# Editing a minibinder against aspartate carbamoyltransferase

The target is a bacterial aspartate carbamoyltransferase.

Target sequence: MLKNHIWLLISMATLAWVVSGCTTATADRQEQVAEAGAEVMPFDLERTTHIFEKLDNGGLQQVISDDGDAAQIAFIREHLTEEAERFRQGDFHDPAMIHGEDMAGLHELMMGADGLTIQYSDLENGGQLLYTTEDSALVTALHAWFDQQLADHGDHAQAQRPETDVSP

Starting binder sequence: SALAERIRGAMRRAAKRAEAFLKKYPDNPAAREILEIFRRALAGEGLDLEALKRALERFRRSAGEGGKDHSRLYDTVKMFVEYVEEHQ

Predicted starting complex, target first:
């Protein structure tokens, strides 16, 4: 009687594990990116909106707290300030950890970092990085990199600033 | 050339990162070798890419200390090697 119960429990656990395994084996790339991002970023991805807007001579990246929480805003600003300094030095480790080392445009941006200007500024509910360059190859790399970020972040990312949050 | 200037700039930044790592973790022979390879190349002695790849592998195997400092230096040098190999 006990042996039959043990076999039934093993069979039920095996079926549950197989179903769970199939679900995780088809995990969305966006979910994988979100999990990796949680290991790197000090703020909650699920509570933020990310802007990756292409410009003729560069790009604009914004991270905005969806709920205006003061601690989240502080974490966003600190992270983007540190990111700007790392990117100026050609250190793209955090995006490589999040999105993979073969991320579009990443090697060109890293190797061409001396040609890229990055400016941090505060937003009311977050922060932004303005990327500019005179090198058309770096513009192409930056735009490819932004496209990959938009694809990887899904509903948490937008290619344009919200109308009500536009500042010159 | 633009390629040569990008490689030289990347070597300067990688050397600086290796220096920063060794300031915190001075007893890492692989990191010291990586730094010396970049310093010799920046001094005009040429880049010994095969020696760099061997030192990078030894550095990877020294993981367990340094946390993010270790992974940042590893990834910096790894991506540099991949870029140079792609443009040979």
């Amino acid at each position: 009687m006990l042996k039959n119960h043990i076999w039934l429990l093993i069979s039920m656990a095996t079926l549950a594990w197989v179903v769970s395994g199939c679900t995780t084996a088809t995990a969305d790339r966006q979910e994988q990116v979100a999990e990796a991002g949680a290991e790197v970023m000090p703020f909650d991805l699920e509570r933020t909106t990310h802007i990756f807007e292409k410009l003729d001579n560069g790009g604009l990246q914004q991270v905005i707290s969806d709920d205006g929480d003061a601690a989240q805003i502080a974490f966003i600003r600190e992270h983007l300030t540190e990111e700007a300094e790392r990117f100026r030095q050609g250190d793209f480790h955090d995006p490589a950890m999040i999105h993979g080392e073969d991320m579009a445009g990443l090697h060109e941006l890293m190797m061409g970092a001396d040609g890229l200007t990055i400016q941090y500024s505060d937003l009311e509910n977050g922060g932004q990085l303005l990327y500019t360059t005179e090198d058309s190859a770096l513009v192409t790399a930056l735009h490819a990199w932004f496209d990959q970020q938009l694809a990887d972040h899904g509903d948490h990312a937008q290619a344009q600033r919200p109308e009500t949050d536009v500042s010159p | 050339s633009a390629l040569a200037e990008r490689i030289r700039g990347a070597m300067r930044r990688a050397a600086k990162r290796a220096e920063a790592f060794l300031k915190k973790y001075p007893d890492n022979p692989a990191a010291r070798e990586i730094l010396e390879i970049f310093r010799r190349a920046l001094a005009g002695e040429g880049l010994d890419l095969e020696a760099l790849k061997r030192a990078l592998e030894r550095f990877r195997r020294s993981a367990g200390e340094g946390g993010k400092d270790h992974s940042r230096l590893y990834d910096t040098v790894k991506m540099f090697v991949e870029y140079v190999e792609e443009h040979q």

All structures and binding effects here are computed estimates that await testing by experiment.

## Step 1: M79Y

Predicted affinity following M79Y turns out about unchanged, so the starting design remains the reference, the best design so far. The binder's Met79, in helix 4, lies against target His107 and Met110. Tyrosine keeps these contacts and reaches target Glu101, but binder Lys78 loses its packing there, suggesting an even trade.

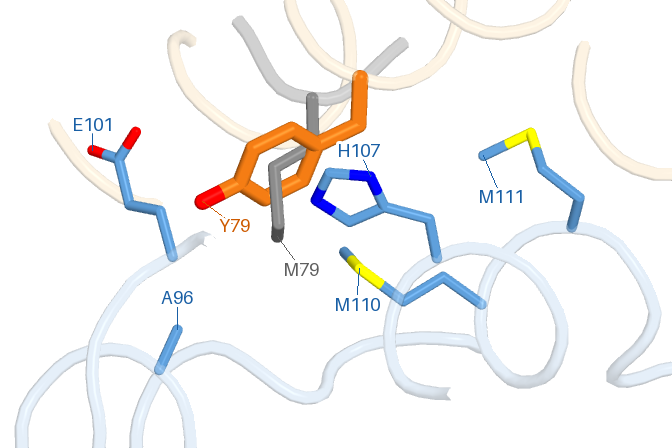
M79Y, with the old side chain gray, the new one orange, and target residues including Glu101, His107 and Met110 blue. Throughout, dashed lines are the polar contacts of just the one model drawn; the discussion ignores those that don't recur across predictions.

## Step 2: A10L

Modeling suggests that, upon A10L, the binder loses much of its affinity, and the edit is dropped. Ala10, in the binder's helix 1, rests its methyl group on target Met111. The leucine variant cannot be placed reliably on the target, perhaps because its larger side chain lacks room.

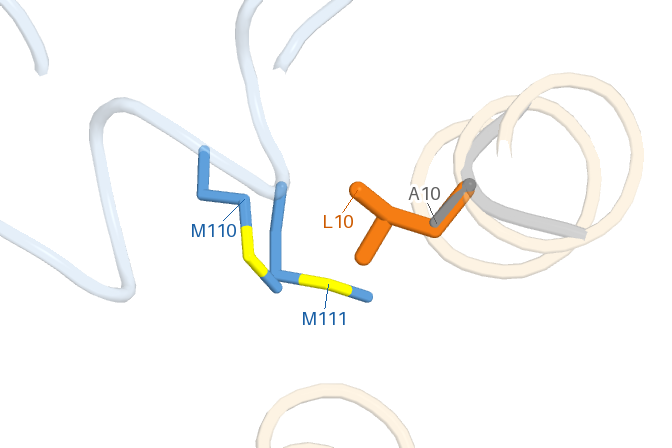
A10L laid onto the reference pose, beside target Met110 and Met111.

## Step 3: D75S

According to the structural model, D75S increases binding, and the variant becomes the reference. Binder Asp75, in helix 4, packs against and hydrogen-bonds to target His93, but sits near the negative target Glu101. Serine only grazes these residues. Relief from charge repulsion probably outweighs the lost contacts.

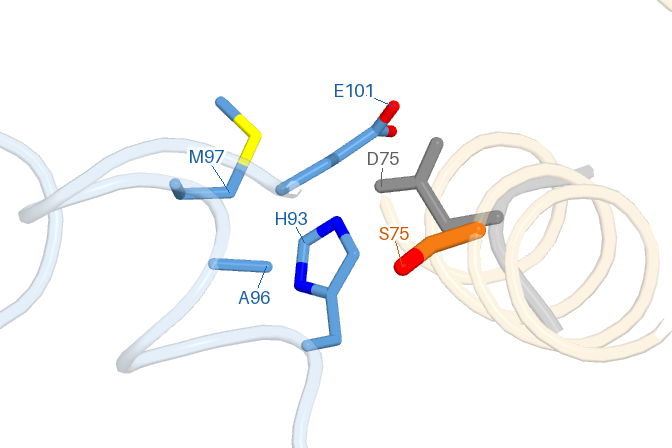
D75S with target His93, Ala96, Met97 and Glu101.

## Step 4: R72K

Computed affinity following R72K turns out far lower, so arginine stays. In helix 4, binder Arg72 forms salt bridges with target Asp91 and Asp94 and lies against target Arg86 and His93. The lysine variant has no dependable modeled placement. Positive charge alone is apparently not enough to replace arginine.

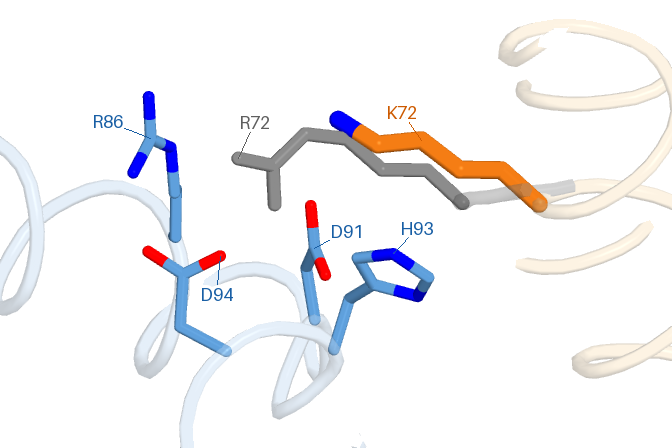
R72K with target Arg86, Asp91, His93 and Asp94.

## Step 5: F80I

Modeling suggests that the binder roughly retains its affinity upon F80I, and the reference stands. Either side chain reaches from helix 4 to target Met111, so this hydrophobic contact may not need a ring. Elsewhere, binder Arg12 loses a salt bridge to target Asp114, while binder Glu82 escapes the like charge of target Glu101.

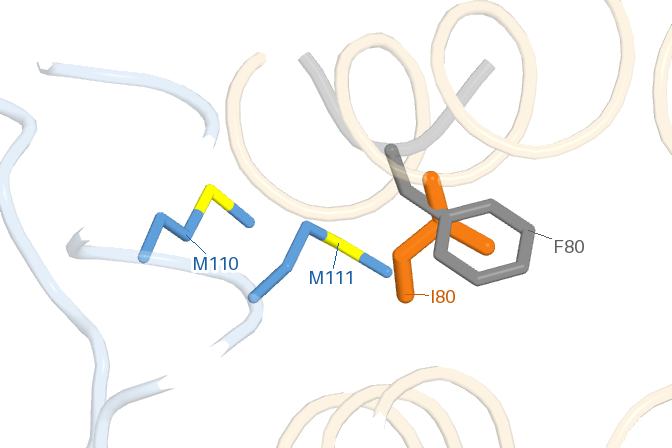
F80I beside target Met110 and Met111.

## Step 6: R6N and M79L

In the structural model, R6N and M79L together decrease binding, and neither is kept. In helix 1, binder residue 6 exchanges a salt bridge with target Asp135 for contact with target Met111. Binder Leu79 still meets target His107 and Met110 but lacks methionine's reach to target Leu106. Either edit could be responsible.

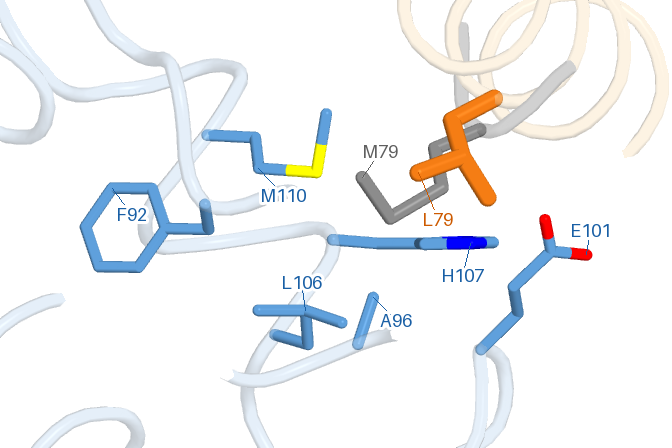
M79L among target residues including Leu106, His107 and Met110.

## Step 7: E86A

Predicted affinity following E86A turns out higher, and the edit joins D75S in the reference. Neither glutamate nor alanine at this helix 4 position makes lasting contact with the target, so contacts do not explain the gain. Reduced negative charge or alanine's preference for helices might contribute.

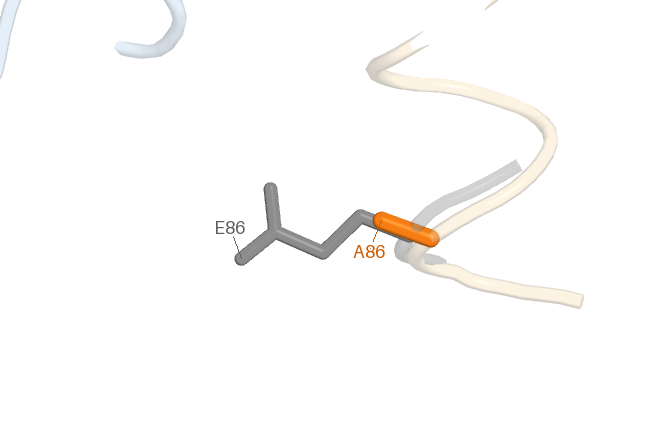
E86A, with no target residue near enough to be drawn.

## Step 8: R13K

Modeling suggests that, upon R13K, the binder loses affinity, so the reference is unchanged. From helix 1, binder Arg13 hydrogen-bonds to the backbone of target Met110 and Met111. Lysine preserves the packing against target Gln89 and the salt bridge to target Asp114, but not those backbone bonds, which likely accounts for the decline.

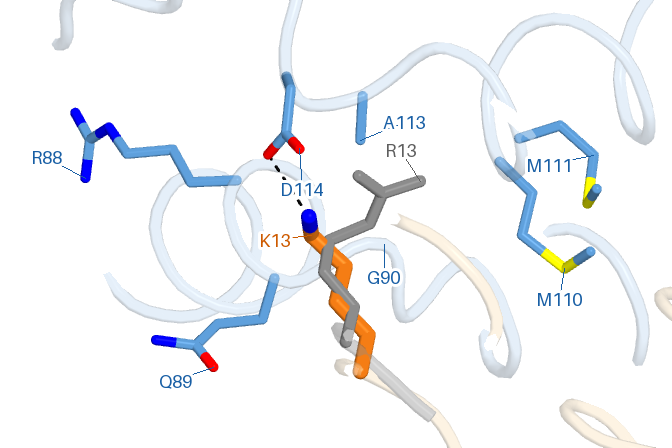
R13K with target Gln89, Met110, Met111 and Asp114.

## Step 9: A10F

According to the structural model, A10F greatly decreases binding, and it is set aside. Phenylalanine touches target Met110 as well as Met111. However, binder Arg13 loses its bond to the target Met111 backbone, and binder Ser71 its packing against target His93. The bulky ring plausibly wedges the surfaces apart.

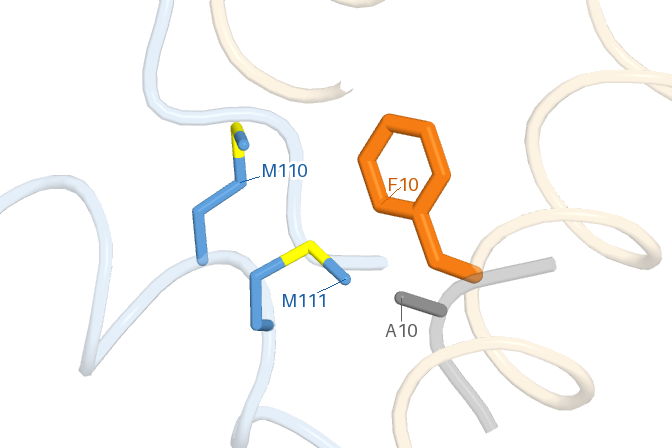
A10F beside target Met110 and Met111.

## Step 10: R6L

Computed affinity following R6L turns out far higher, and this variant is the new reference. Binder Arg6 lies along target Met111 and Gly112 and pairs with target Asp135; leucine keeps only the Met111 contact. A compact hydrophobic side chain seems to suit that nonpolar surface better than a long, charged one, even at the cost of a salt bridge.

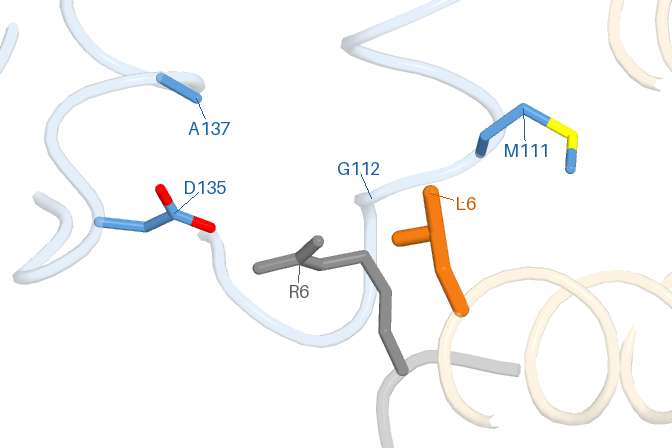
R6L with target Met111, Gly112, Asp135 and Ala137.

## Step 11: R72I

Modeling suggests that the binder keeps about the same affinity upon R72I, and the edit is not adopted. Isoleucine retains only the contact with target His93, giving up the salt bridges to target Asp91 and Asp94. Binder Lys68 now engages target His93 and Asp94, which may compensate. Why lysine at position 72 fares so much worse, in an earlier reference, remains unexplained.

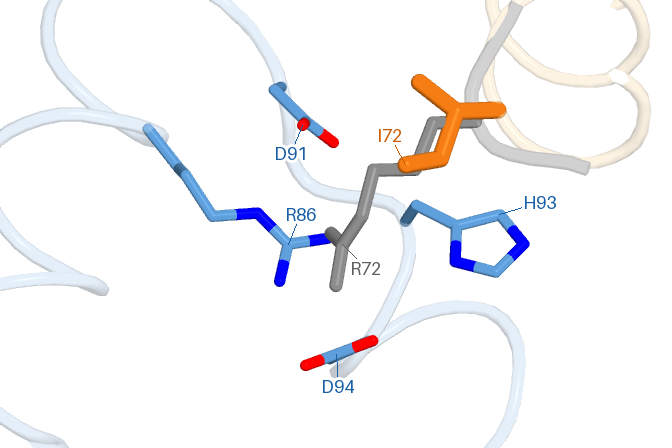
R72I with target Arg86, Asp91, His93 and Asp94.

## Step 12: E85Y

In the structural model, E85Y leaves binding essentially unaffected, and the reference holds. Neither the old nor the new side chain at this helix 4 position engages the target steadily, so the ring presumably has little to offer.

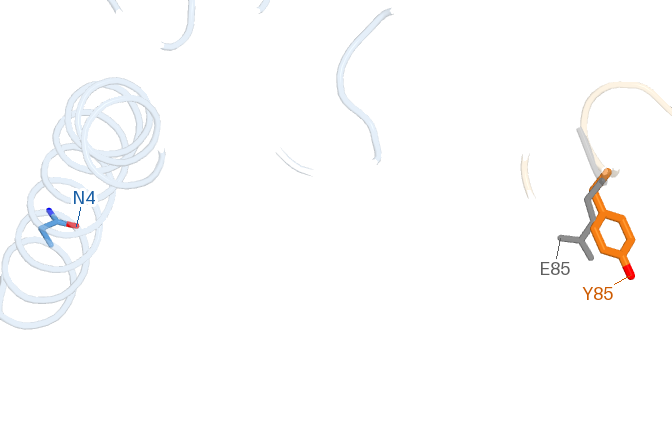
E85Y with target Asn4.

## Step 13: A10G and R12D

Predicted affinity following A10G and R12D turns out far lower, and both helix 1 edits are discarded. Binder Gly10 scarcely reaches target Met111, and binder Asp12 lacks arginine's faint contact with target Asp114. Binder Arg13 also stops packing against target Gln89. Glycine may leave a gap or loosen the helix, and aspartate may disfavor an acidic surface, but their effects cannot be separated.

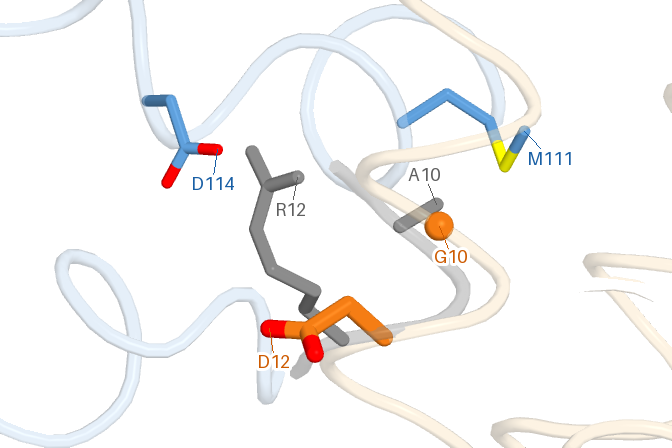
A10G and R12D with target Met111 and Asp114.

## Step 14: R17M and K68E

Modeling suggests that, upon R17M and K68E, the binder gains affinity, and both enter the reference. In helix 1, binder Met17 stays against target Asp91 but loses arginine's bond to the target Gln89 backbone. In helix 4, binder residue 68 trades a glancing contact with target Glu39 for a place near the like-charged target Asp94. Binder Ser71 also loses its hydrogen bond to target His93. These changes do not explain the gain, and neither edit can be credited alone.

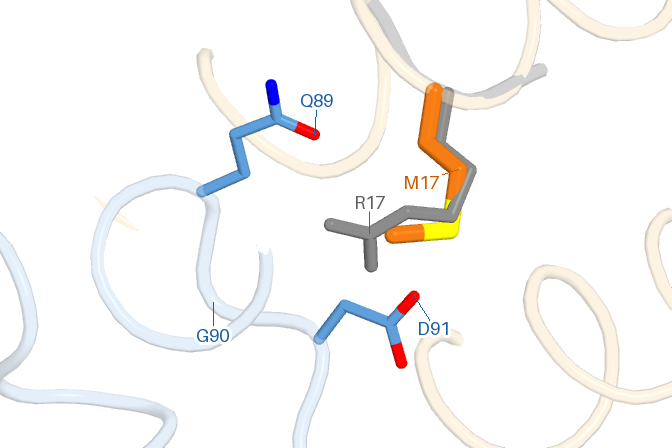
R17M with target Gln89, Gly90 and Asp91.

## Step 15: M79F and E82H

According to the structural model, M79F with E82H sharply decreases binding, so neither is carried forward. Binder Phe79 gains target Ala96 and Glu101 but loses target Leu106, and binder Lys78 no longer lies against that glutamate. Further along helix 4, binder His82 lacks glutamate's hydrogen bond to target His107. Since tyrosine is tolerated at position 79, an aromatic ring alone is an unlikely explanation.

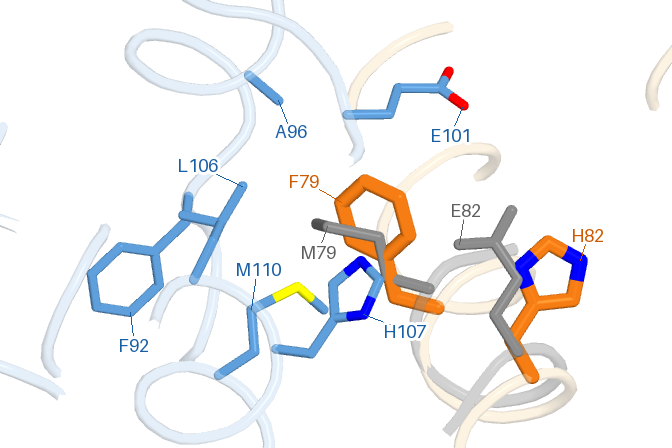
M79F and E82H with target Ala96, Glu101, Leu106 and His107.

## Step 16: R13H

Computed affinity following R13H turns out about the same, and the reference keeps arginine. Histidine gives up the backbone bonds to target Met110 and Met111 but hydrogen-bonds to target Asp114 and the target Gln89 backbone. Binder Arg12 takes over the salt bridge to Asp114, and binder Ser71 bonds to target His93 again. These replacements, absent with lysine, may explain the tolerance.

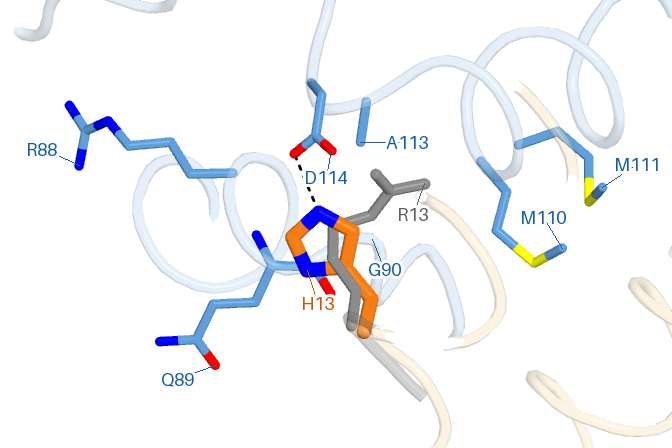
R13H with target Gln89, Met110, Met111 and Asp114.

## Step 17: A10Y

Modeling suggests a large loss of affinity upon A10Y, so alanine remains. Like phenylalanine, tyrosine adds contact with target Met110 while packing elsewhere suffers: binder Leu6, Arg13 and Arg72 lose it against target Met111, Ala113 and Asp91, respectively. Crowding is again the likely cause.

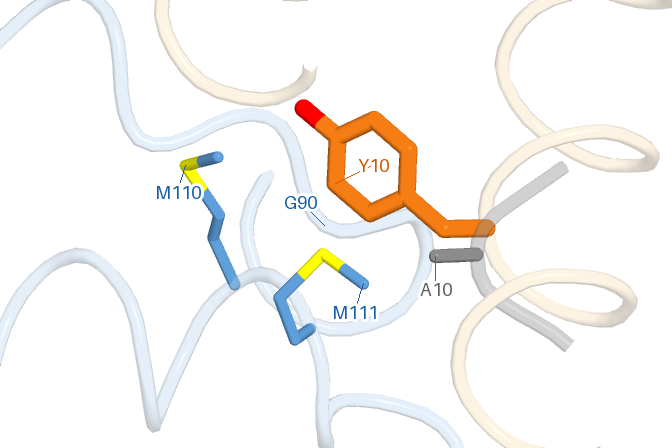
A10Y with target Gly90, Met110 and Met111.

## Step 18: S71N and E82S

In the structural model, S71N and E82S together leave binding about the same, and neither is adopted. In helix 4, binder Asn71 only brushes target His93, and binder Ser82 forfeits the hydrogen bond to target His107. Binder Ser75 settling against His93, and reduced repulsion from target Glu101, may offset these losses.

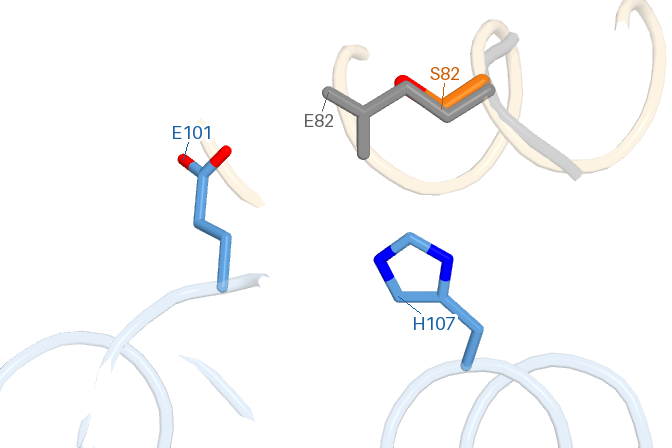
E82S with target Glu101 and His107.

## The resulting design: R6L, R17M, K68E, D75S and E86A

The best design overall carries these five edits. It has a confidently modeled interface and is predicted to bind far better than the start.

Final sequence: SALAELIRGAMRRAAKMAEAFLKKYPDNPAAREILEIFRRALAGEGLDLEALKRALERFRRSAGEGGEDHSRLYSTVKMFVEYVEAHQ

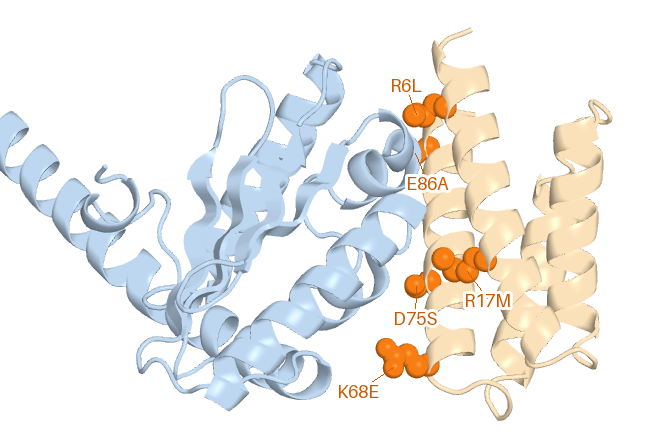
The final complex, with the target pale blue, the binder pale orange, and side chains that differ from the start as orange spheres.

The predictions favor a hydrophobic surround for target Met111, supplied by binder Leu6, Ala10, Phe80 and Tyr83. Leucine is much preferred to arginine at position 6, and isoleucine can serve at 80. Position 10 appears to need alanine's small size: leucine and aromatic rings are best avoided, and glycine is suspect, though tested only in a pair. Binder Met79 extends the packing across target Leu106, His107 and Met110, with tyrosine a tolerated alternative.

Among polar contacts, the predictions favor a side chain at binder position 13 that engages both the target backbone and target Asp114, as arginine and histidine do. Binder Arg72 spans target Asp91, His93 and Asp94, although isoleucine is tolerated with binder Lys68 present. Lysine is a poor substitute for either arginine. Finally, the predictions prefer small, neutral residues to acidic ones at binder position 75, near target Glu101, and at binder position 86, outside the steady contacts.